# Substitutions in a helical minibinder against MoaD

The target is the molybdenum cofactor biosynthesis protein MoaD from Halorhodospira halochloris. All structures and binding outcomes described here come from computation, not measurement.

Target sequence: MSTTKEHIAVYIEFFGAFREYGTGVELSLESGCRAEQVKLALESTIGSGAANLLTHSVLADEEQILGPDWQLDKPAHLAILPPVSGG

Starting design: DENSTQKRLLKRLMRRLARSIKRLRRRLKRGDDEELIAEMKLAKKAARAIISVLKEMGDEELAEEVARFEKLVEEA

Here is the predicted structure of the unmutated complex.
């Protein structure tokens, strides 16, 4: 896909295991970005050591869990929720 | 304060997911649907993550509600 799009500010708040990377991070992402693309950008920011954690994590906003149909269309405050582990 | 705001967000998501899981459970009792099964799977994944984080926070006020939610998720 080759389009010129504006970048949108996304703040991602860290929870659980993600707290080892800080409290959160602000990203600048292209409009139309899907949840999976947000996770890839996050991985690029916090490092490849988080790849497995991110693969199994879930993004959410104040209203819903972000599914495959979600697209970034305005500034967002998201939570990244880590997978369940043995403890 | 920041911890109170984070807890509020997770509480809201927990309560919304509980309602969604109850609806999905009713619909799935009427018949299997691949889209509904996938939707329930995603809802349960998110629910387990929220439960884990809320338990780590150790909020006594939410402990009973979290336990009820966990039971709902396991039985769904």
């Amino acid at each position: 896909m080759s389009t010129t799009k504006e970048h949108i500010a996304v703040y991602i708040e860290f929870f659980g295991a993600f707290r080892e990377y800080g409290t959160g991070v602000e990203l600048s992402l292209e409009s139309g970005c899907r949840a999976e693309q947000v996770k890839l950008a996050l991985e690029s920011t916090i490092g490849s050591g988080a790849a497995n954690l991110l693969t199994h994590s879930v993004l959410a906003d104040e209203e819903q869990i972000l599914g495959p149909d979600w697209q970034l269309d305005k500034p967002a405050h998201l939570a990244i929720l880590p997978p369940v582990s043995g403890g | 304060d920041e911890n109170s705001t984070q807890k509020r967000l997770l509480k809201r998501l927990m309560r919304r997911l509980a309602r969604s899981i109850k609806r999905l459970r009713r619909r799935l009792k009427r018949g299997d649907d691949e889209e509904l099964i996938a939707e329930m799977k995603l809802a349960k994944k998110a629910a387990r993550a929220i439960i884990s984080v809320l338990k780590e926070m150790g909020d006594e006020e939410l402990a009973e509600e979290v336990a009820r939610f966990e039971k709902l998720v396991e039985e769904a």

The 76-residue binder meets the target with two helices. On helix 1, Q6 hydrogen-bonds to target E13 and R19 and joins L10 against target F15. Binder L13 rests on target A60 and Q64, and L17 on I65. Binder R12 and R16 form salt bridges with E63, in an acidic target loop.

Helix 2 makes mostly nonpolar contacts. Its L42 and A46 lie against target I65, K45 against H56 and V58, A49 and I50 against L81, V53 against P82, and R48 against V84.

Every substitution below is in the binder. Each design is made from, and compared with, the best design so far, called the parent.

## Q6N/R12N

Q6N/R12N leaves predicted binding about where it was. On helix 1, the shorter N6 still touches target F15 but loses the hydrogen bonds to E13 and R19. N12 gives up the salt bridge to target E63 while still hydrogen-bonding to E62, and binder L13 gains contact with E62. Either the lost polar interactions contribute little or the new contacts offset them. The starting design remains the parent.

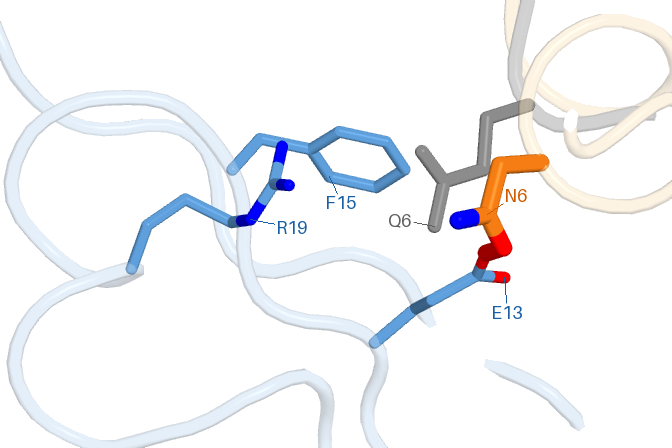
Q6N near target E13, F15 and R19, with the old side chain gray, the new one orange and target residues blue. Here and below, any dashes link polar atoms that lie close in one sampled model; the description keeps to bonds found in a majority of the models.

## E2K/L17F

Judged against the parent, E2K/L17F has a far looser predicted hold. Binder E2 only grazes target T23 in the parent, whereas L17 lies against I65. The variant yields no reliable pose, so its contacts are unknown. A rigid ring may fit poorly where leucine meets I65, but the charge reversal at position 2 cannot be excluded as a cause.

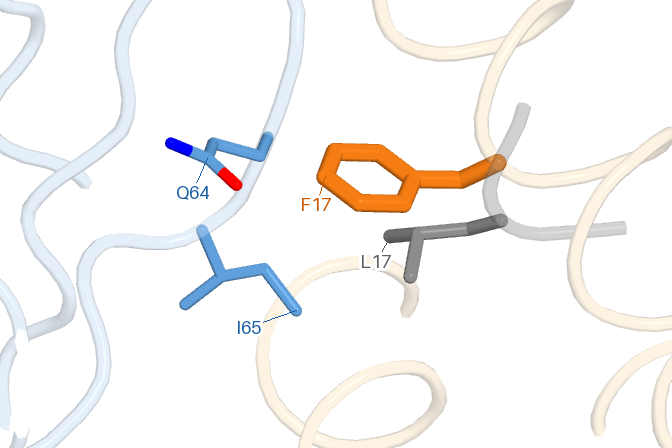
L17F beside target Q64 and I65.

## R12A/I50A

The R12A/I50A variant is expected to bind far more weakly than the parent, and it cannot be placed on the target with confidence. Alanine removes both the polar group that binder R12 offers to target E62 and E63 and most of the nonpolar surface that I50 presents to L81. Since the design carrying N12 fares as well as the parent, lost packing at position 50 is the likelier cause.

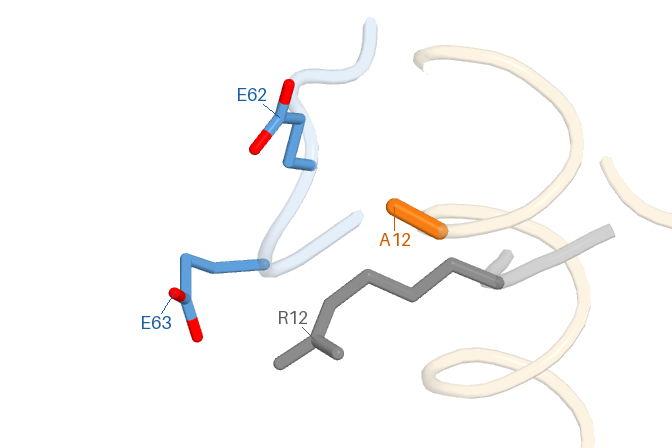
R12A next to target E62 and E63.

## A49I

A49I on its own impairs predicted binding. The parent's alanine on helix 2 sits against target L81, and the isoleucine variant has no dependable pose. A larger, branched side chain could cover more nonpolar surface, but only if its neighbors make room, which they may not do in this parent.

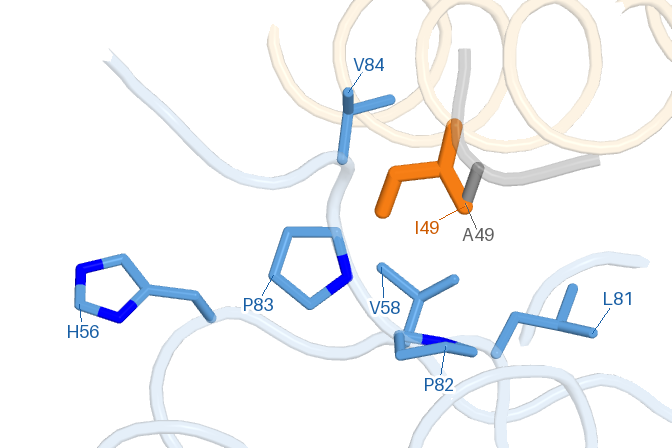
A49I among target H56, V58, L81 and P82 to V84.

## L13S/V53L

With L13S/V53L, the modelled hold is far looser than the parent's, and no trustworthy pose emerges. Serine is small and polar, a poor stand-in for the leucine surface that lies against target A60 and Q64. Leucine at position 53 lengthens the side chain that meets target P82. This design alone cannot show which substitution is responsible.

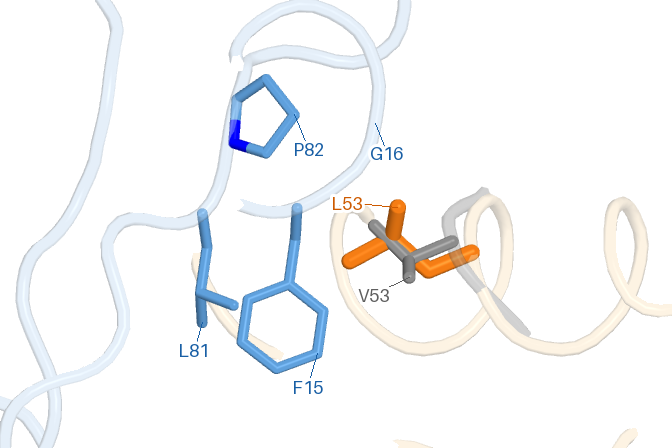
V53L near target F15, G16, L81 and P82.

## T5R

The T5R variant is predicted to bind far more strongly than the parent. Binder T5, early in helix 1, has no lasting contact with the target. Arginine is long enough to reach E13 on a target strand and forms a salt bridge there, the probable source of the gain. The improvement comes even though binder E2 now lies near the like-charged E13 and A49 loses its packing against target L81. T5R becomes the parent.

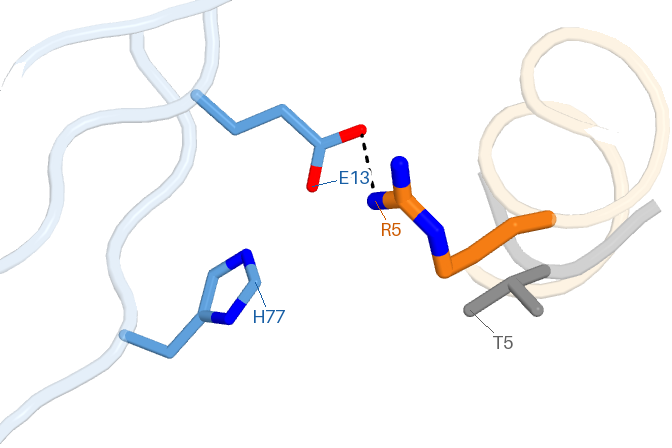
T5R with target E13 and H77.

## E2L/R12K

E2L/R12K weakens computed binding. Binder L2 settles against target F15 and removes the like-charge pairing with E13, while A49 gains contact with target L81 and V53 with F15. However, K12 only brushes target E62, whose backbone the arginine hydrogen-bonds, and binder Q6 loses a hydrogen bond to the backbone of target F14. The added nonpolar contact apparently does not make up for what is disturbed, though the two substitutions cannot be separated. T5R remains the parent.

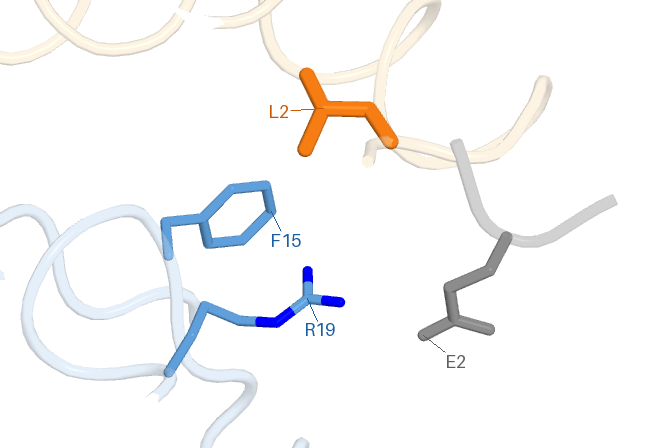
E2L near target F15 and R19, with the old binder laid onto the new pose.

## L10I

Compared with the parent, L10I has a far looser predicted grip. Isoleucine touches target F15 just as leucine does, and binder V53 gains contact with the same ring, so the contacts do not explain the loss. Isoleucine branches closer to the backbone and is less favorable in a helix, and either difference could matter here.

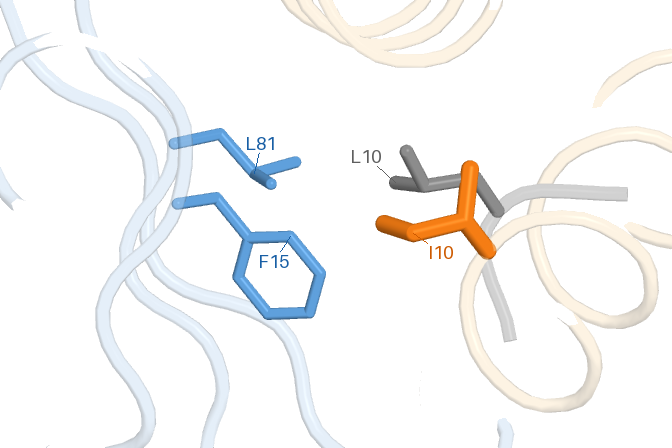
L10I beside target F15 and L81.

## L13Y

Predicted binding of the L13Y variant is far weaker than the parent's. In this parent, binder L13 rests on target Q64. Tyrosine instead reaches A60, D61 and A79 and hydrogen-bonds to the D61 backbone, while binder L9 loses contact with target E62. The ring may be too bulky for helix 1 to sit well against the acidic loop. Touching more of the target does not necessarily mean fitting it better.

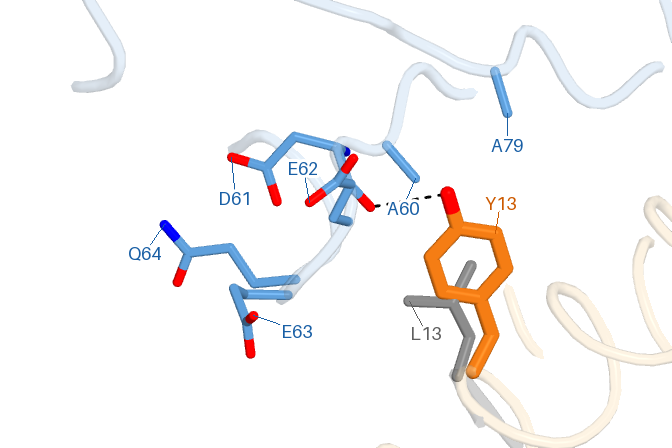
L13Y against target A60 to Q64 and A79.

## I50W/V53H

I50W/V53H sharply impairs predicted binding and leaves the pose uncertain. The parent meets target L81 and P82 with compact aliphatic side chains from helix 2. The variant puts a large indole and a polar imidazole in their place, so crowding or burial of polar atoms could be at fault. Both the smaller and the larger replacement for I50 fare poorly, though each comes with a second substitution.

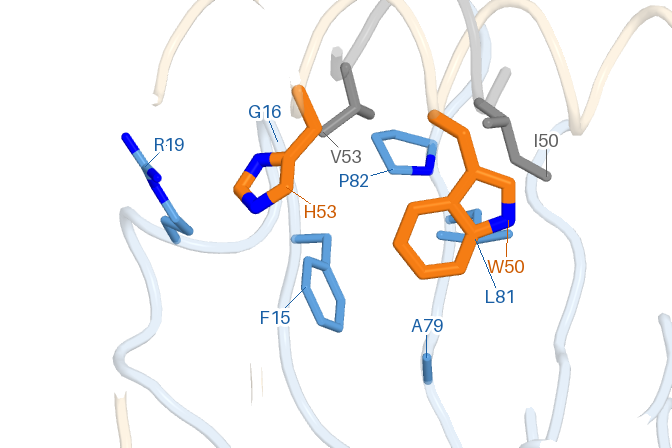
I50W and V53H near target F15, G16, R19, A79, L81 and P82.

## R16Q

The modelled hold of R16Q is neither firmer nor looser than the parent's. Glutamine keeps the hydrogen bond to the backbone of target E63 but loses arginine's salt bridge and packing with that residue. This charge pair seems to add little, perhaps because water competes for it. The parent keeps R16.

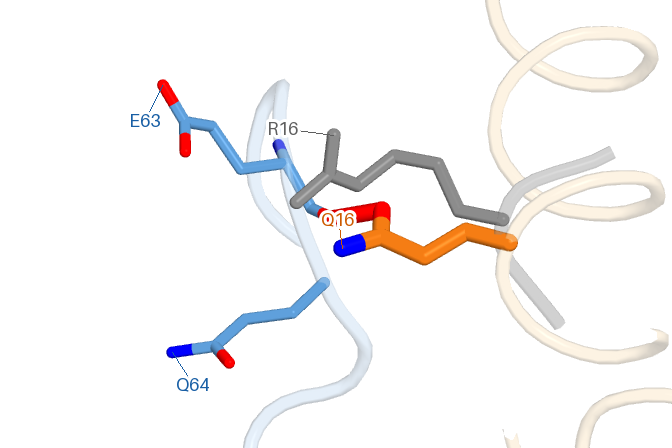
R16Q beside target E63 and Q64.

## R12L

The R12L variant is expected to bind on par with the parent. Leucine cannot make arginine's hydrogen bond to the backbone of target E62 and only skims that residue. The bond therefore appears dispensable, which suggests that its loss alone does not account for the E2L/R12K result. R12 is retained.

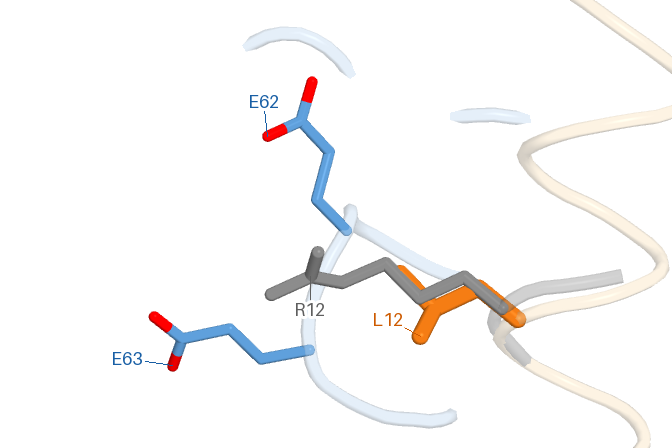
R12L alongside target E62 and E63.

## E35R/V53L

E35R/V53L improves predicted binding. On helix 2, L53 lies against target F15, whereas valine meets P82. The longer side chain thus joins binder Q6 and L10 at the same aromatic ring. Position 35 makes no persistent target contact as either glutamate or arginine.

The new packing is an attractive explanation, but the charge reversal could help through long-range attraction to the acidic target or through the binder's own fold. The result also points to L13S as the likelier liability in L13S/V53L, although that design had a different parent. T5R/E35R/V53L becomes the parent.

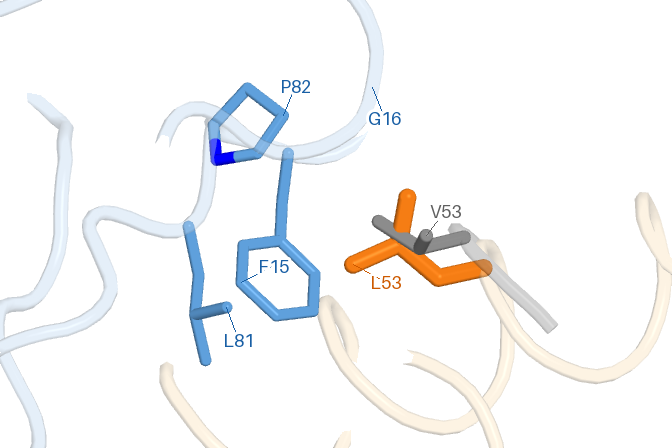
V53L with target F15, G16, L81 and P82.

## L13F/R48E

Set against the new parent, L13F/R48E has a far looser computed hold. Binder F13 trades leucine's contact with target Q64 for A60, D61, E62 and A79, much as tyrosine does. Binder R12 loses its hydrogen bond to the E62 backbone, and E2 moves away from target E13. Position 48 only grazes target V84 with either charge. The resemblance to L13Y implicates the ring, although the added negative charge may contribute.

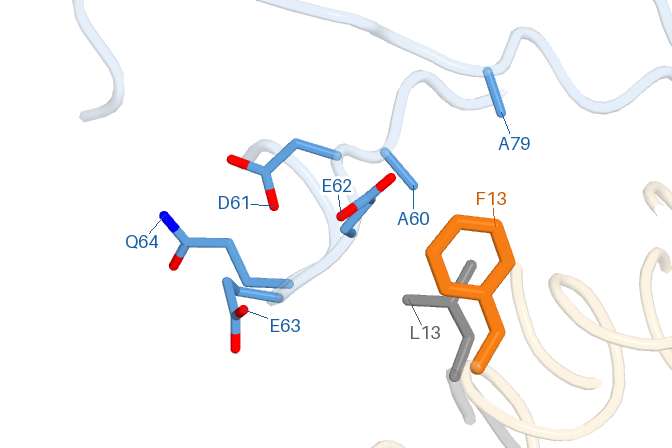
L13F against target A60 to Q64 and A79.

## E2R

The E2R variant is predicted to bind about as well as the parent. Arginine escapes the like-charge pairing with target E13 and rests on T23, but now lies near the positive target R19. Binder N3 gains a hydrogen bond to R19, and L53 gains contact with target L81. One repulsion seems to be exchanged for another, and the parent is unchanged.

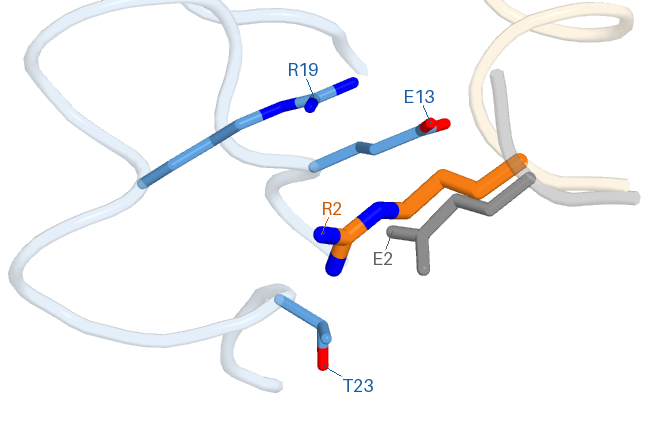
E2R among target E13, R19 and T23.

## E2R/S52G

E2R/S52G makes little difference to predicted binding. Binder R2 again sits by target R19 and T23, with the same gains at binder N3 and L53. Glycine removes the slight contact between S52 on helix 2 and target V84. Since E2R alone gives a similar result, the serine side chain appears to contribute little. Neither substitution is kept.

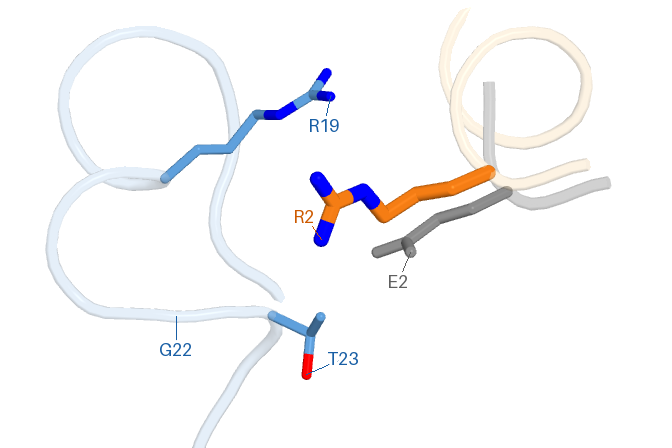
E2R near target R19, G22 and T23.

## L42F/A49I

Relative to the parent, the expected hold of L42F/A49I is about the same. Binder F42 keeps leucine's contacts with target V58 and I65 and extends to L66 and G67. I49 lies against target V58, L81 and P83, where alanine makes only glancing contacts around L81 to V84.

Packing shifts elsewhere too. Binder L10 and L53 gain target L81 while I50 loses it, L17 loses I65, and K45 loses V58. The larger side chains appear to redistribute contact without improving it. The cost of A49I evidently depends on context, since it is tolerated with L42F in this parent. The pair is not carried forward.

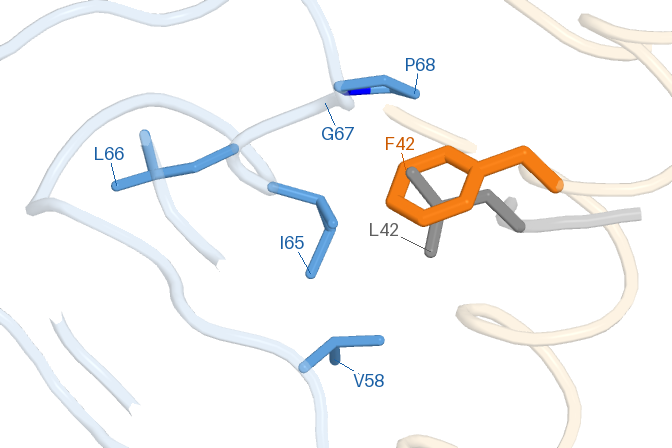
L42F beside target V58 and I65 to P68.

## The final design

The best design overall is T5R/E35R/V53L. It has a confidently modelled interface and is predicted to bind far better than the starting design.

Final sequence: DENSRQKRLLKRLMRRLARSIKRLRRRLKRGDDERLIAEMKLAKKAARAIISLLKEMGDEELAEEVARFEKLVEEA

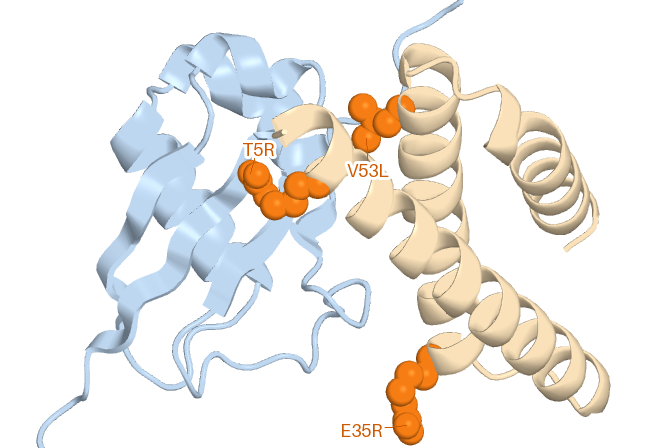
The final complex, with the target pale blue, the binder pale orange and the side chains that differ from the start as orange spheres.

## What this target asks of a binder

The predictions favor a long, positive side chain at binder position 5 to pair with target E13, the clearest gain from a single substitution. They also favor aliphatic packing around target F15, with leucine at position 10 and probably at 53, whose benefit is seen only together with E35R. Binder Q6 and L9 also meet this ring.

Leucine is preferred at position 13, against target Q64. Binder L17, L42 and A46 cover target I65, and I50 covers L81. The case for keeping L17 and I50 rests on paired substitutions.

The arginines at 12 and 16 can each lose their charge at little predicted cost, so not every salt bridge matters equally. Position 2, between oppositely charged target residues, does equally well with glutamate or arginine.

The predictions argue against isoleucine at 10, aromatic rings at 13 and, less directly, serine at 13, a ring at 17 or a large change of size at 50. Extra bulk at 42 and 49 brings no gain. The modelled interface rewards side chains that match the available space and charge more than those that simply touch more of the target.